The target was an acyl-CoA thioester hydrolase from Nannocystis.

Target sequence: MARTPRLTRSPARELRLGVKLRVIYADTDQMGVVYHGTYARYLEAARVEFMRDAGQTYADVEAAGYALPLTDLQISYLSPARYDDILSVMVGVVEIGYARLILGYHVLVAPGDRKGLGQPLTIAFAETCHCCIARADGRPARFPGPLRAALANLAPEGDD

Starting minibinder sequence: MAEVEQTVPENEAVVDLDRSSDLDAVAEEVLKKFPDFAKKLGASGYANLTVRVRNVGGDPNFEKIAVKALNLADRIREEARQ

The two are predicted to dock like this:
Amino acid sequence: MARTPRLTRSPARELRLGVKLRVIYADTDQMGVVYHGTYARYLEAARVEFMRDAGQTYADVEAAGYALPLTDLQISYLSPARYDDILSVMVGVVEIGYARLILGYHVLVAPGDRKGLGQPLTIAFAETCHCCIARADGRPARFPGPLRAALANLAPEGDD
Amino acid sequence: MAEVEQTVPENEAVVDLDRSSDLDAVAEEVLKKFPDFAKKLGASGYANLTVRVRNVGGDPNFEKIAVKALNLADRIREEARQ
């Protein structure tokens, strides 16, 4: 079994709010602590809204004949989220390649989003890796133009 | 919107899983190698934990497998509390 590099800070330089969501009992164990696996759903919800806000939904990508399957998932857990917390799931672009997209996430509770919390509390950092494929044959494909443009506007590219 | 940076403590436990991993065997090995990890998880806290899951072989059910792998920490926590 190989060790994986740990995340020590936000994996993306620039983050946007993907989603705010309230932790419900269905997310938690008997002590009100969110299950580790539940975070995958939080990340998905956030990246869906992140892409929508950039002007390209997953439905748009699929209608153009492409898909962005998940190829890797990495989560670093720092503090547990708890029942009734409001989570902010921040998303940003780490890397855009020919067909490869890496998104970074910062899951936190803002002040006031947990009773008695006076300063932000980091819950987790994460990365997801995705590969653009053509739906017709399942092979890697270059990002379609509108998607590439939307992603480029979200990433630091150089001169403004 | 401010970016909040929080460093991972030195006693971090790191688990790297793939589709072929025997999750029960991995849980036993983690508990053996990292006794403080089990104690922190068993005390209703989180150890600083990193889980990485890769879609080796392109399984269409990858996300479900990844959720099971992420839940390994919950299984370790339950075992440590007993």

All structures, and all gains, losses and unchanged outcomes, were computed rather than measured.

The first mutant combined p.Val15Arg, p.Val53Met and p.Arg77Ser, and predicted affinity fell sharply relative to its parent, the starting design. In the parent, Val53 in strand 3 formed a backbone hydrogen bond with target Leu73, Arg77 in helix 3 formed a salt bridge with target Asp29, and Val15 in strand 2 had no stable target contact. The mutant could not be placed reliably on the target, and no single replacement could be blamed.

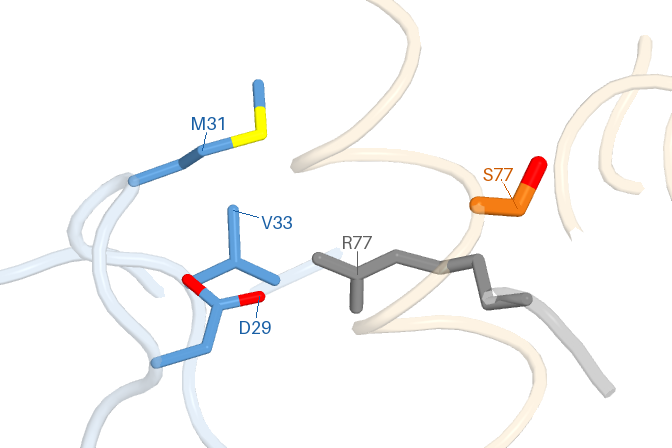
Replacement p.Arg77Ser, overlaid on the parent's pose, with the old side chain in gray, the new one in orange, and target Asp29, Met31 and Val33 in blue. The close-ups each come from a single predicted structure, whose polar contacts are dashed; some don't hold up in repeat predictions, and the text doesn't count them.

In helix 3, p.Glu63Asp was predicted to impair binding. Both glutamate and aspartate formed a salt bridge with target Arg47 while lying near the like charge of target Glu44. The shorter side chain may have balanced this attraction and repulsion less well, although the contacts themselves did not explain the loss.

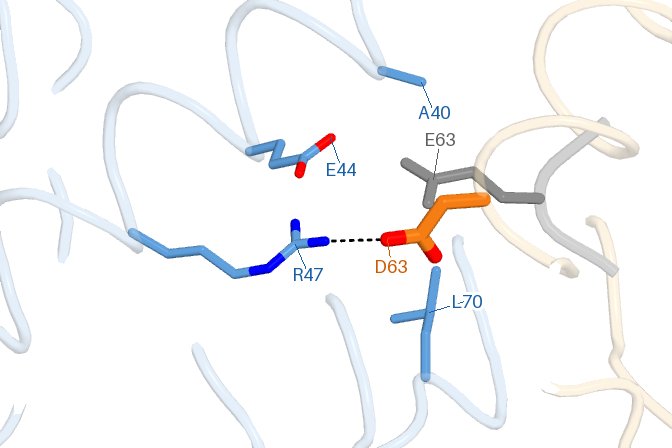
Replacement p.Glu63Asp with target Ala40, Glu44, Arg47 and Leu70.

With the loop replacement p.Pro9Gly, computed binding went up, and this mutant became the parent. Proline had only grazed target Arg6, and glycine made no stable contact. Elsewhere, binder Asp74 gained a hydrogen bond to the target Gly37 backbone and binder Arg81 a salt bridge with target Asp29, while binder Tyr46 lost contact with target Val33, Val34 and His36. The benefit was probably indirect, perhaps arising from a more flexible loop.

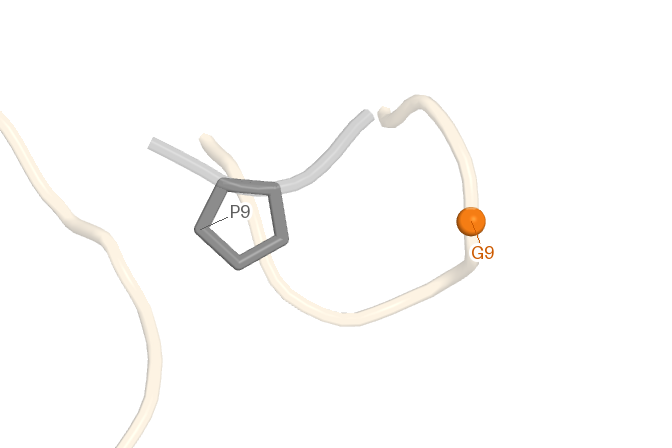
Replacement p.Pro9Gly, with the old binder overlaid on the new pose and no target residue near enough to draw.

Introducing p.Tyr46Arg in another loop lowered predicted affinity. Tyrosine had rested against target Leu78, Ser79 and Pro80 and hydrogen-bonded to the Leu78 backbone, whereas arginine only brushed Leu78 and Ser79. In this pose, a flexible charged side chain apparently could not make up for the aromatic ring's packing.

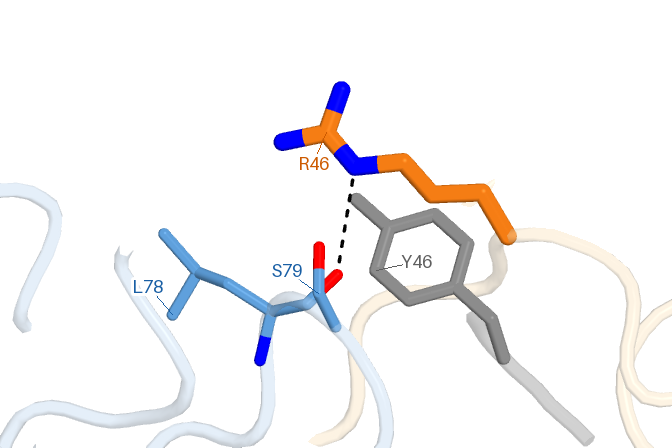
Replacement p.Tyr46Arg near target Leu78 and Ser79, with the old binder overlaid on the new pose.

The pair p.Lys32Glu and p.Ala66Val was predicted to improve binding, and both were carried forward. Binder position 32 in helix 1 had no stable target contact before or after. In helix 3, Ala66 had scarcely reached target Leu70 and Leu73, whereas valine packed against Leu73. The pose also shifted, bringing binder Val51 against target Tyr77 and removing packing at target Thr4. Better hydrophobic filling by valine was a plausible cause, but it was not tested alone.

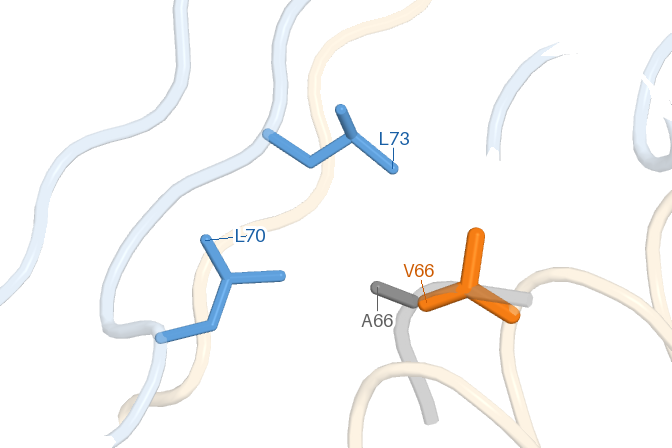
Replacement p.Ala66Val with target Leu70 and Leu73.

For the mutant carrying p.Ala47Ser, p.Leu49Ile and p.Val67Ala, computed binding went down. Binder loop residue 47 lost a marginal contact with target Tyr77. In strand 3, Ile49 kept the backbone hydrogen bond to that tyrosine but lacked leucine's packing against it. In helix 3, Val67 had leaned on target Arg41, whereas alanine only skimmed target Gly37 and Ala40. Reduced nonpolar contact across these sites may have accounted for the decline.

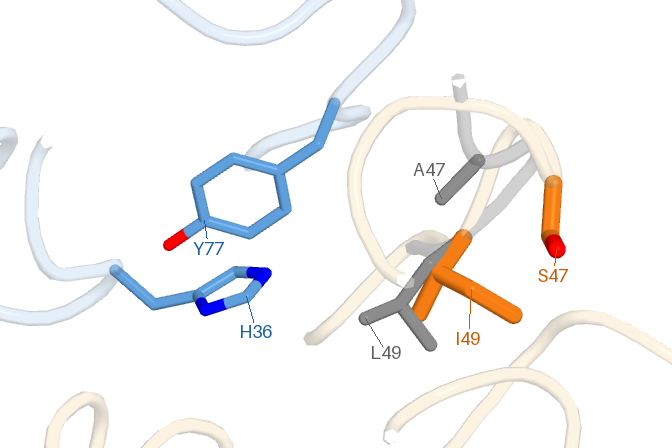
Replacements p.Leu49Ile and p.Ala47Ser with target His36 and Tyr77.

Combining p.Ala47Val with p.Glu63Asp caused a large fall in predicted affinity. In the parent, Ala47 lightly touched target Tyr77, while Glu63 paired with target Arg47 and lay against target Leu70. No reliable pose was obtained for the mutant. Aspartate had already been unfavorable alone in an earlier parent, but its share of this loss was unknown.

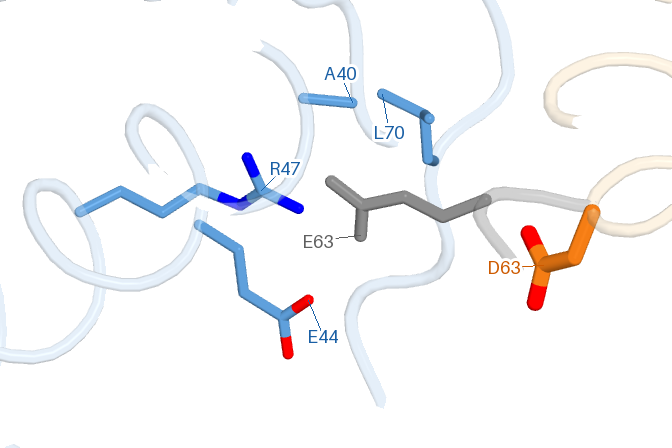
Replacement p.Glu63Asp beside target Ala40, Glu44, Arg47 and Leu70.

When p.Gln6Phe, p.Tyr46Arg and p.Leu49Ile were introduced together, predicted affinity rose greatly, giving a new parent. The pose shifted, and binder Arg46 formed a salt bridge with target Asp29 and packed against target Val33, whereas tyrosine had by then only grazed target Leu78 to Pro80. Binder Ile49 kept both the backbone bond and the packing with target Tyr77. In strand 1, residue 6 made no stable target contact in either form, but neighboring Glu5 gained contacts with target Arg3 and Thr4. Arg46 and Ile49 had each appeared in poorer mutants, so their value probably depended on the surrounding sequence and pose, and no replacement could be credited alone.

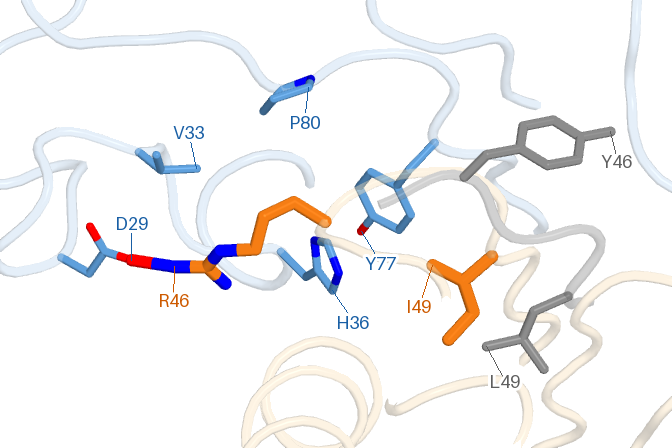
Replacements p.Tyr46Arg and p.Leu49Ile with target Asp29, Val33, His36, Tyr77 and Pro80, the old binder overlaid on the new pose.

The helix 3 replacement p.Asp74Glu left computed binding about the same and was not retained. Aspartate had packed against target His36 and hydrogen-bonded to its backbone, while the longer glutamate hardly touched it. Binder Ala73 and Arg77 also lost contacts with this histidine. Why these losses cost so little was unclear.

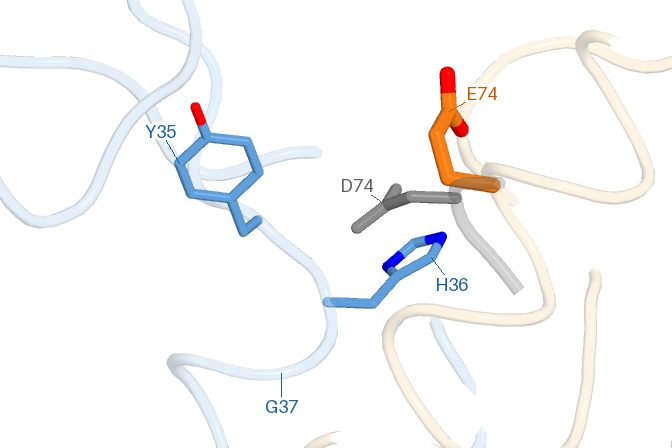
Replacement p.Asp74Glu with target Tyr35, His36 and Gly37.

Together, p.Glu5Tyr, p.Ala47Glu and p.Phe62Ile had no clear effect on predicted affinity, and the parent was kept. Binder Tyr5 lacked glutamate's hydrogen bonds to target Arg3 and Thr4. In helix 3, Ile62 still met target Leu70 but, unlike phenylalanine, missed Thr71 and Asp72. Conversely, binder Glu47 hydrogen-bonded to target His36 and lay along target Tyr77 to Pro80, where alanine had reached only Leu78. Gains and losses may have cancelled.

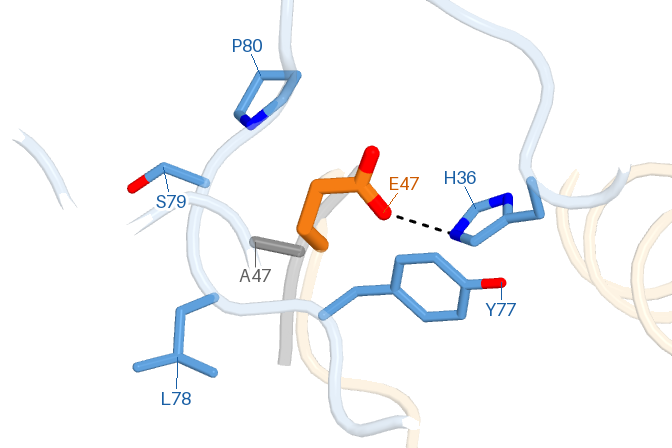
Replacement p.Ala47Glu with target His36, Tyr77, Leu78, Ser79 and Pro80.

A strand 3 mutant with p.Ile49Met, p.Thr50Ser and p.Val51Leu was predicted to bind about as well as the parent and was not adopted. Backbone bonds to target Ile75 and Tyr77 persisted, and serine preserved threonine's hydrogen bond to target Ser76 while losing contact with Gln74. Methionine added packing against target His36, and leucine against Ile75. This tolerance was consistent with strand pairing that relied largely on the main chain.

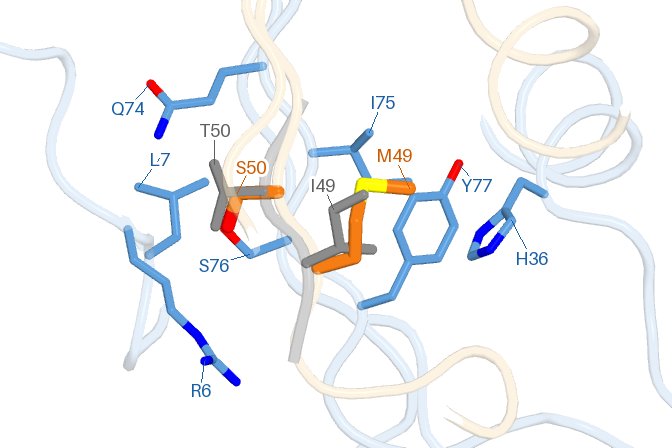
Replacements p.Thr50Ser and p.Ile49Met with target Arg6, Leu7, His36 and Gln74 to Tyr77.

With p.Arg52Tyr, p.Arg54His and p.Leu70Tyr, computed binding went down steeply. Both strand 3 arginines had formed salt bridges with target Asp72, and neither new residue did. In binder helix 3, Tyr70 gave up leucine's packing against target His36, while gaining contact with target Ile75 and a hydrogen bond to the target Leu73 backbone. Lost charge pairing was a likely contributor, though the added bulk in the helix could not be excluded.

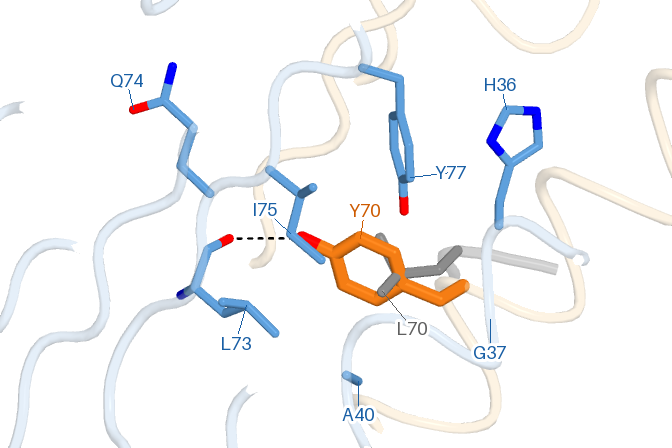
Binder replacement p.Leu70Tyr with target His36, Gly37, Ala40, Leu73 to Ile75 and Tyr77.

The set p.Asn55Tyr, p.Asn71Trp and p.Asp74Thr was predicted to impair binding. Binder loop residue 55 kept its backbone bond and packing with target Thr71. In helix 3, Trp71 exchanged asparagine's hydrogen bond to the target Gly37 backbone for packing against Tyr35 and Gly37. Binder Thr74 bonded to the backbones of target His36 and Gly37, but neither it nor binder Leu70 now packed against His36. Looser coverage of that histidine was a doubtful explanation, since p.Asp74Glu had been tolerated.

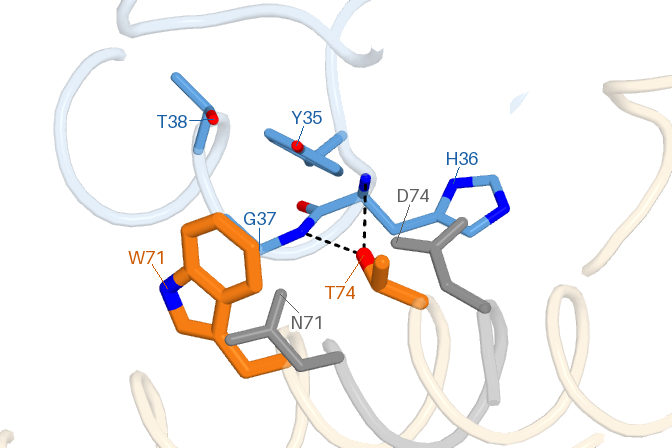
Replacements p.Asp74Thr and p.Asn71Trp with target Tyr35, His36, Gly37 and Thr38.

After the single replacement p.Val53Leu, predicted affinity fell. The backbone bond to target Leu73 survived, but binder Val66 stopped packing against that residue, as did binder Glu5 against target Arg3. Compact, β-branched valine favors strands, and a longer side chain may have disturbed the fit between strand and helix. The poor outcome of the earlier mutant containing p.Val53Met was compatible with this reading.

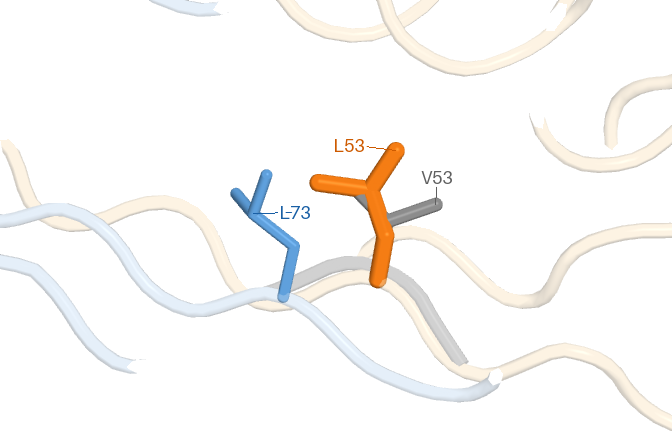
Replacement p.Val53Leu with target Leu73.

For p.Arg77Leu, computed binding was essentially unchanged, and the parent stayed. Arginine's hydrogen bond to target His36 gave way to a faint contact, while binder Arg46 gained a backbone-mediated hydrogen bond with the same histidine. The original bond was apparently dispensable or compensated.

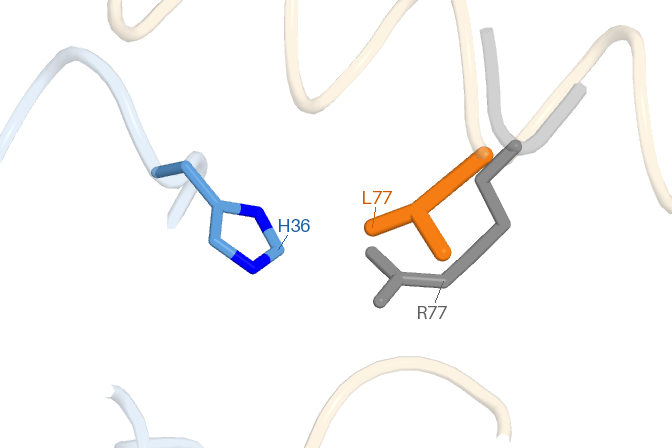
Replacement p.Arg77Leu with target His36.

Pairing p.Glu10Gln with p.Val51Phe reduced predicted affinity. Binder loop residue 10, previously without a stable contact, gained a hydrogen bond to target Arg3. Phenylalanine kept valine's backbone bond to target Ile75 and added packing against target His36, Ile75 and Tyr77. However, binder Thr50 and Ala73 lost their packing against target Gln74 and His36, respectively. The ring may have crowded a site that had accepted leucine, although its effect was not isolated.

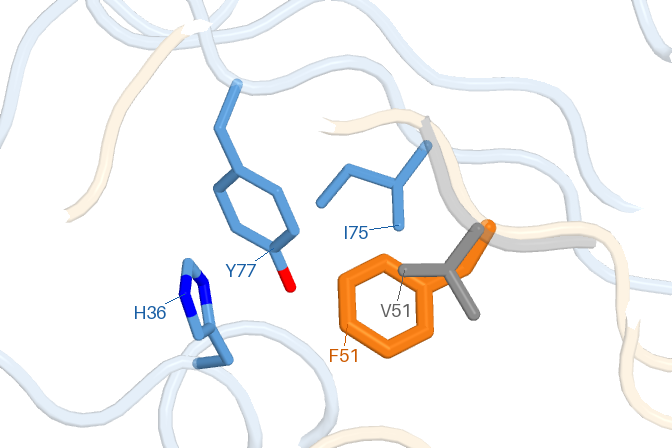
Replacement p.Val51Phe with target His36, Ile75 and Tyr77.

Tested alone in the current parent, p.Glu63Asp made little difference to computed binding and was not kept. Here glutamate lay against target Leu70 and near target Glu44, but no longer paired with target Arg47. Aspartate weakened the packing while avoiding the like charge, possibly an even trade. The absent salt bridge might explain why shortening this side chain mattered less than in the starting design.

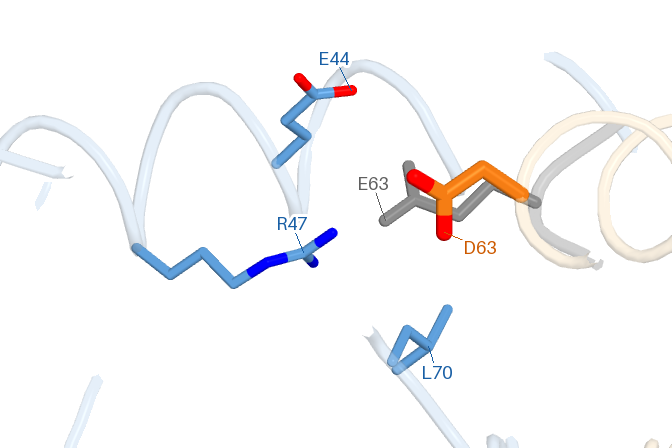
Replacement p.Glu63Asp with target Glu44, Arg47 and Leu70.

With p.Asp16Gln, p.Ala47Ser and p.Glu63Asp combined, predicted affinity held roughly level, and the parent was retained. Binder residue 16 in strand 2 had no stable target contact in either form. Serine rested against target Leu78 as alanine had, and binder Asp63 again only brushed target Leu70. These modest local differences were consistent with the neutral result.

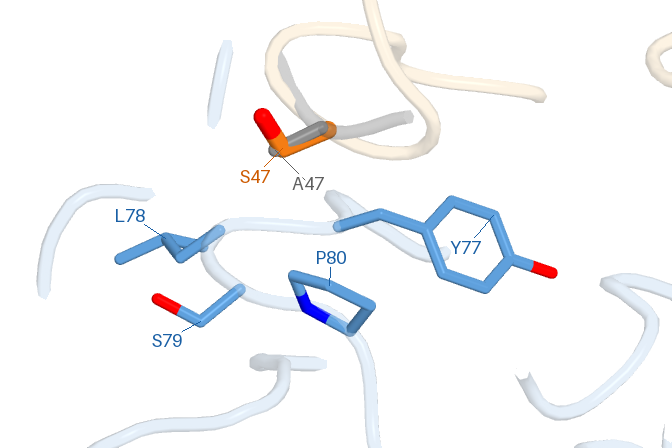
Replacement p.Ala47Ser with target Tyr77, Leu78, Ser79 and Pro80.

The best design overall carried p.Gln6Phe, p.Pro9Gly, p.Lys32Glu, p.Tyr46Arg, p.Leu49Ile and p.Ala66Val. Its predicted binding was far better than that of the starting design, and its interface was modelled with confidence.

Final sequence: MAEVEFTVGENEAVVDLDRSSDLDAVAEEVLEKFPDFAKKLGASGRANITVRVRNVGGDPNFEKIVVKALNLADRIREEARQ

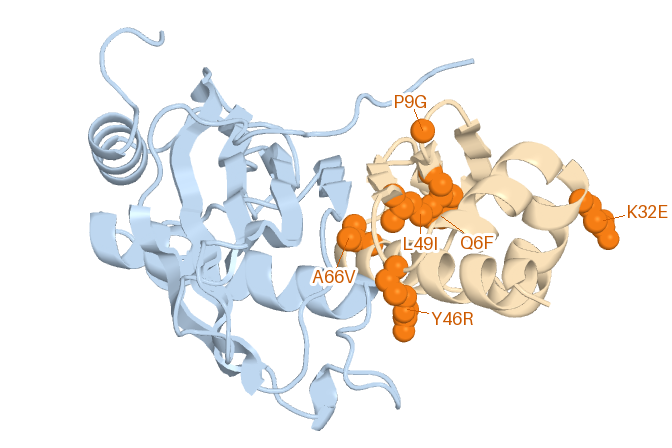
The whole final complex, with the target in pale blue, the binder in pale orange and side chains that differ from the start as orange spheres.

Overall, the predictions favored a binder whose residues 48 to 55 paired through the backbone with target Thr71, Leu73, Ile75 and Tyr77. Along this binder segment, they favored aliphatic side chains at 49 and 51, a small hydroxyl-bearing residue at 50 for target Ser76, valine at 53, and arginines at 52 and 54 facing target Asp72. In binder helix 3, the preferred design used hydrophobic Phe62, Val66 and Leu70 to cover target Leu70, Leu73 and His36, and polar Asn71 and Asp74 to engage the backbone of target Gly37 and His36. At the edges, binder Arg46 reached target Asp29 and binder Glu5 reached target Arg3 and Thr4, although Arg46 was favored only in combination and in a shifted pose. Glycine was preferred to proline at binder position 9, while Glu74 and Leu77 were tolerated.

The predictions argued against lengthening binder residue 53, or shortening binder Glu63 while it paired with target Arg47. Less certainly, because the replacements came in groups, they disfavored removing the positive charges opposite target Asp72 and placing large aromatic side chains at binder positions 51, 70 or 71, even where those rings added contacts.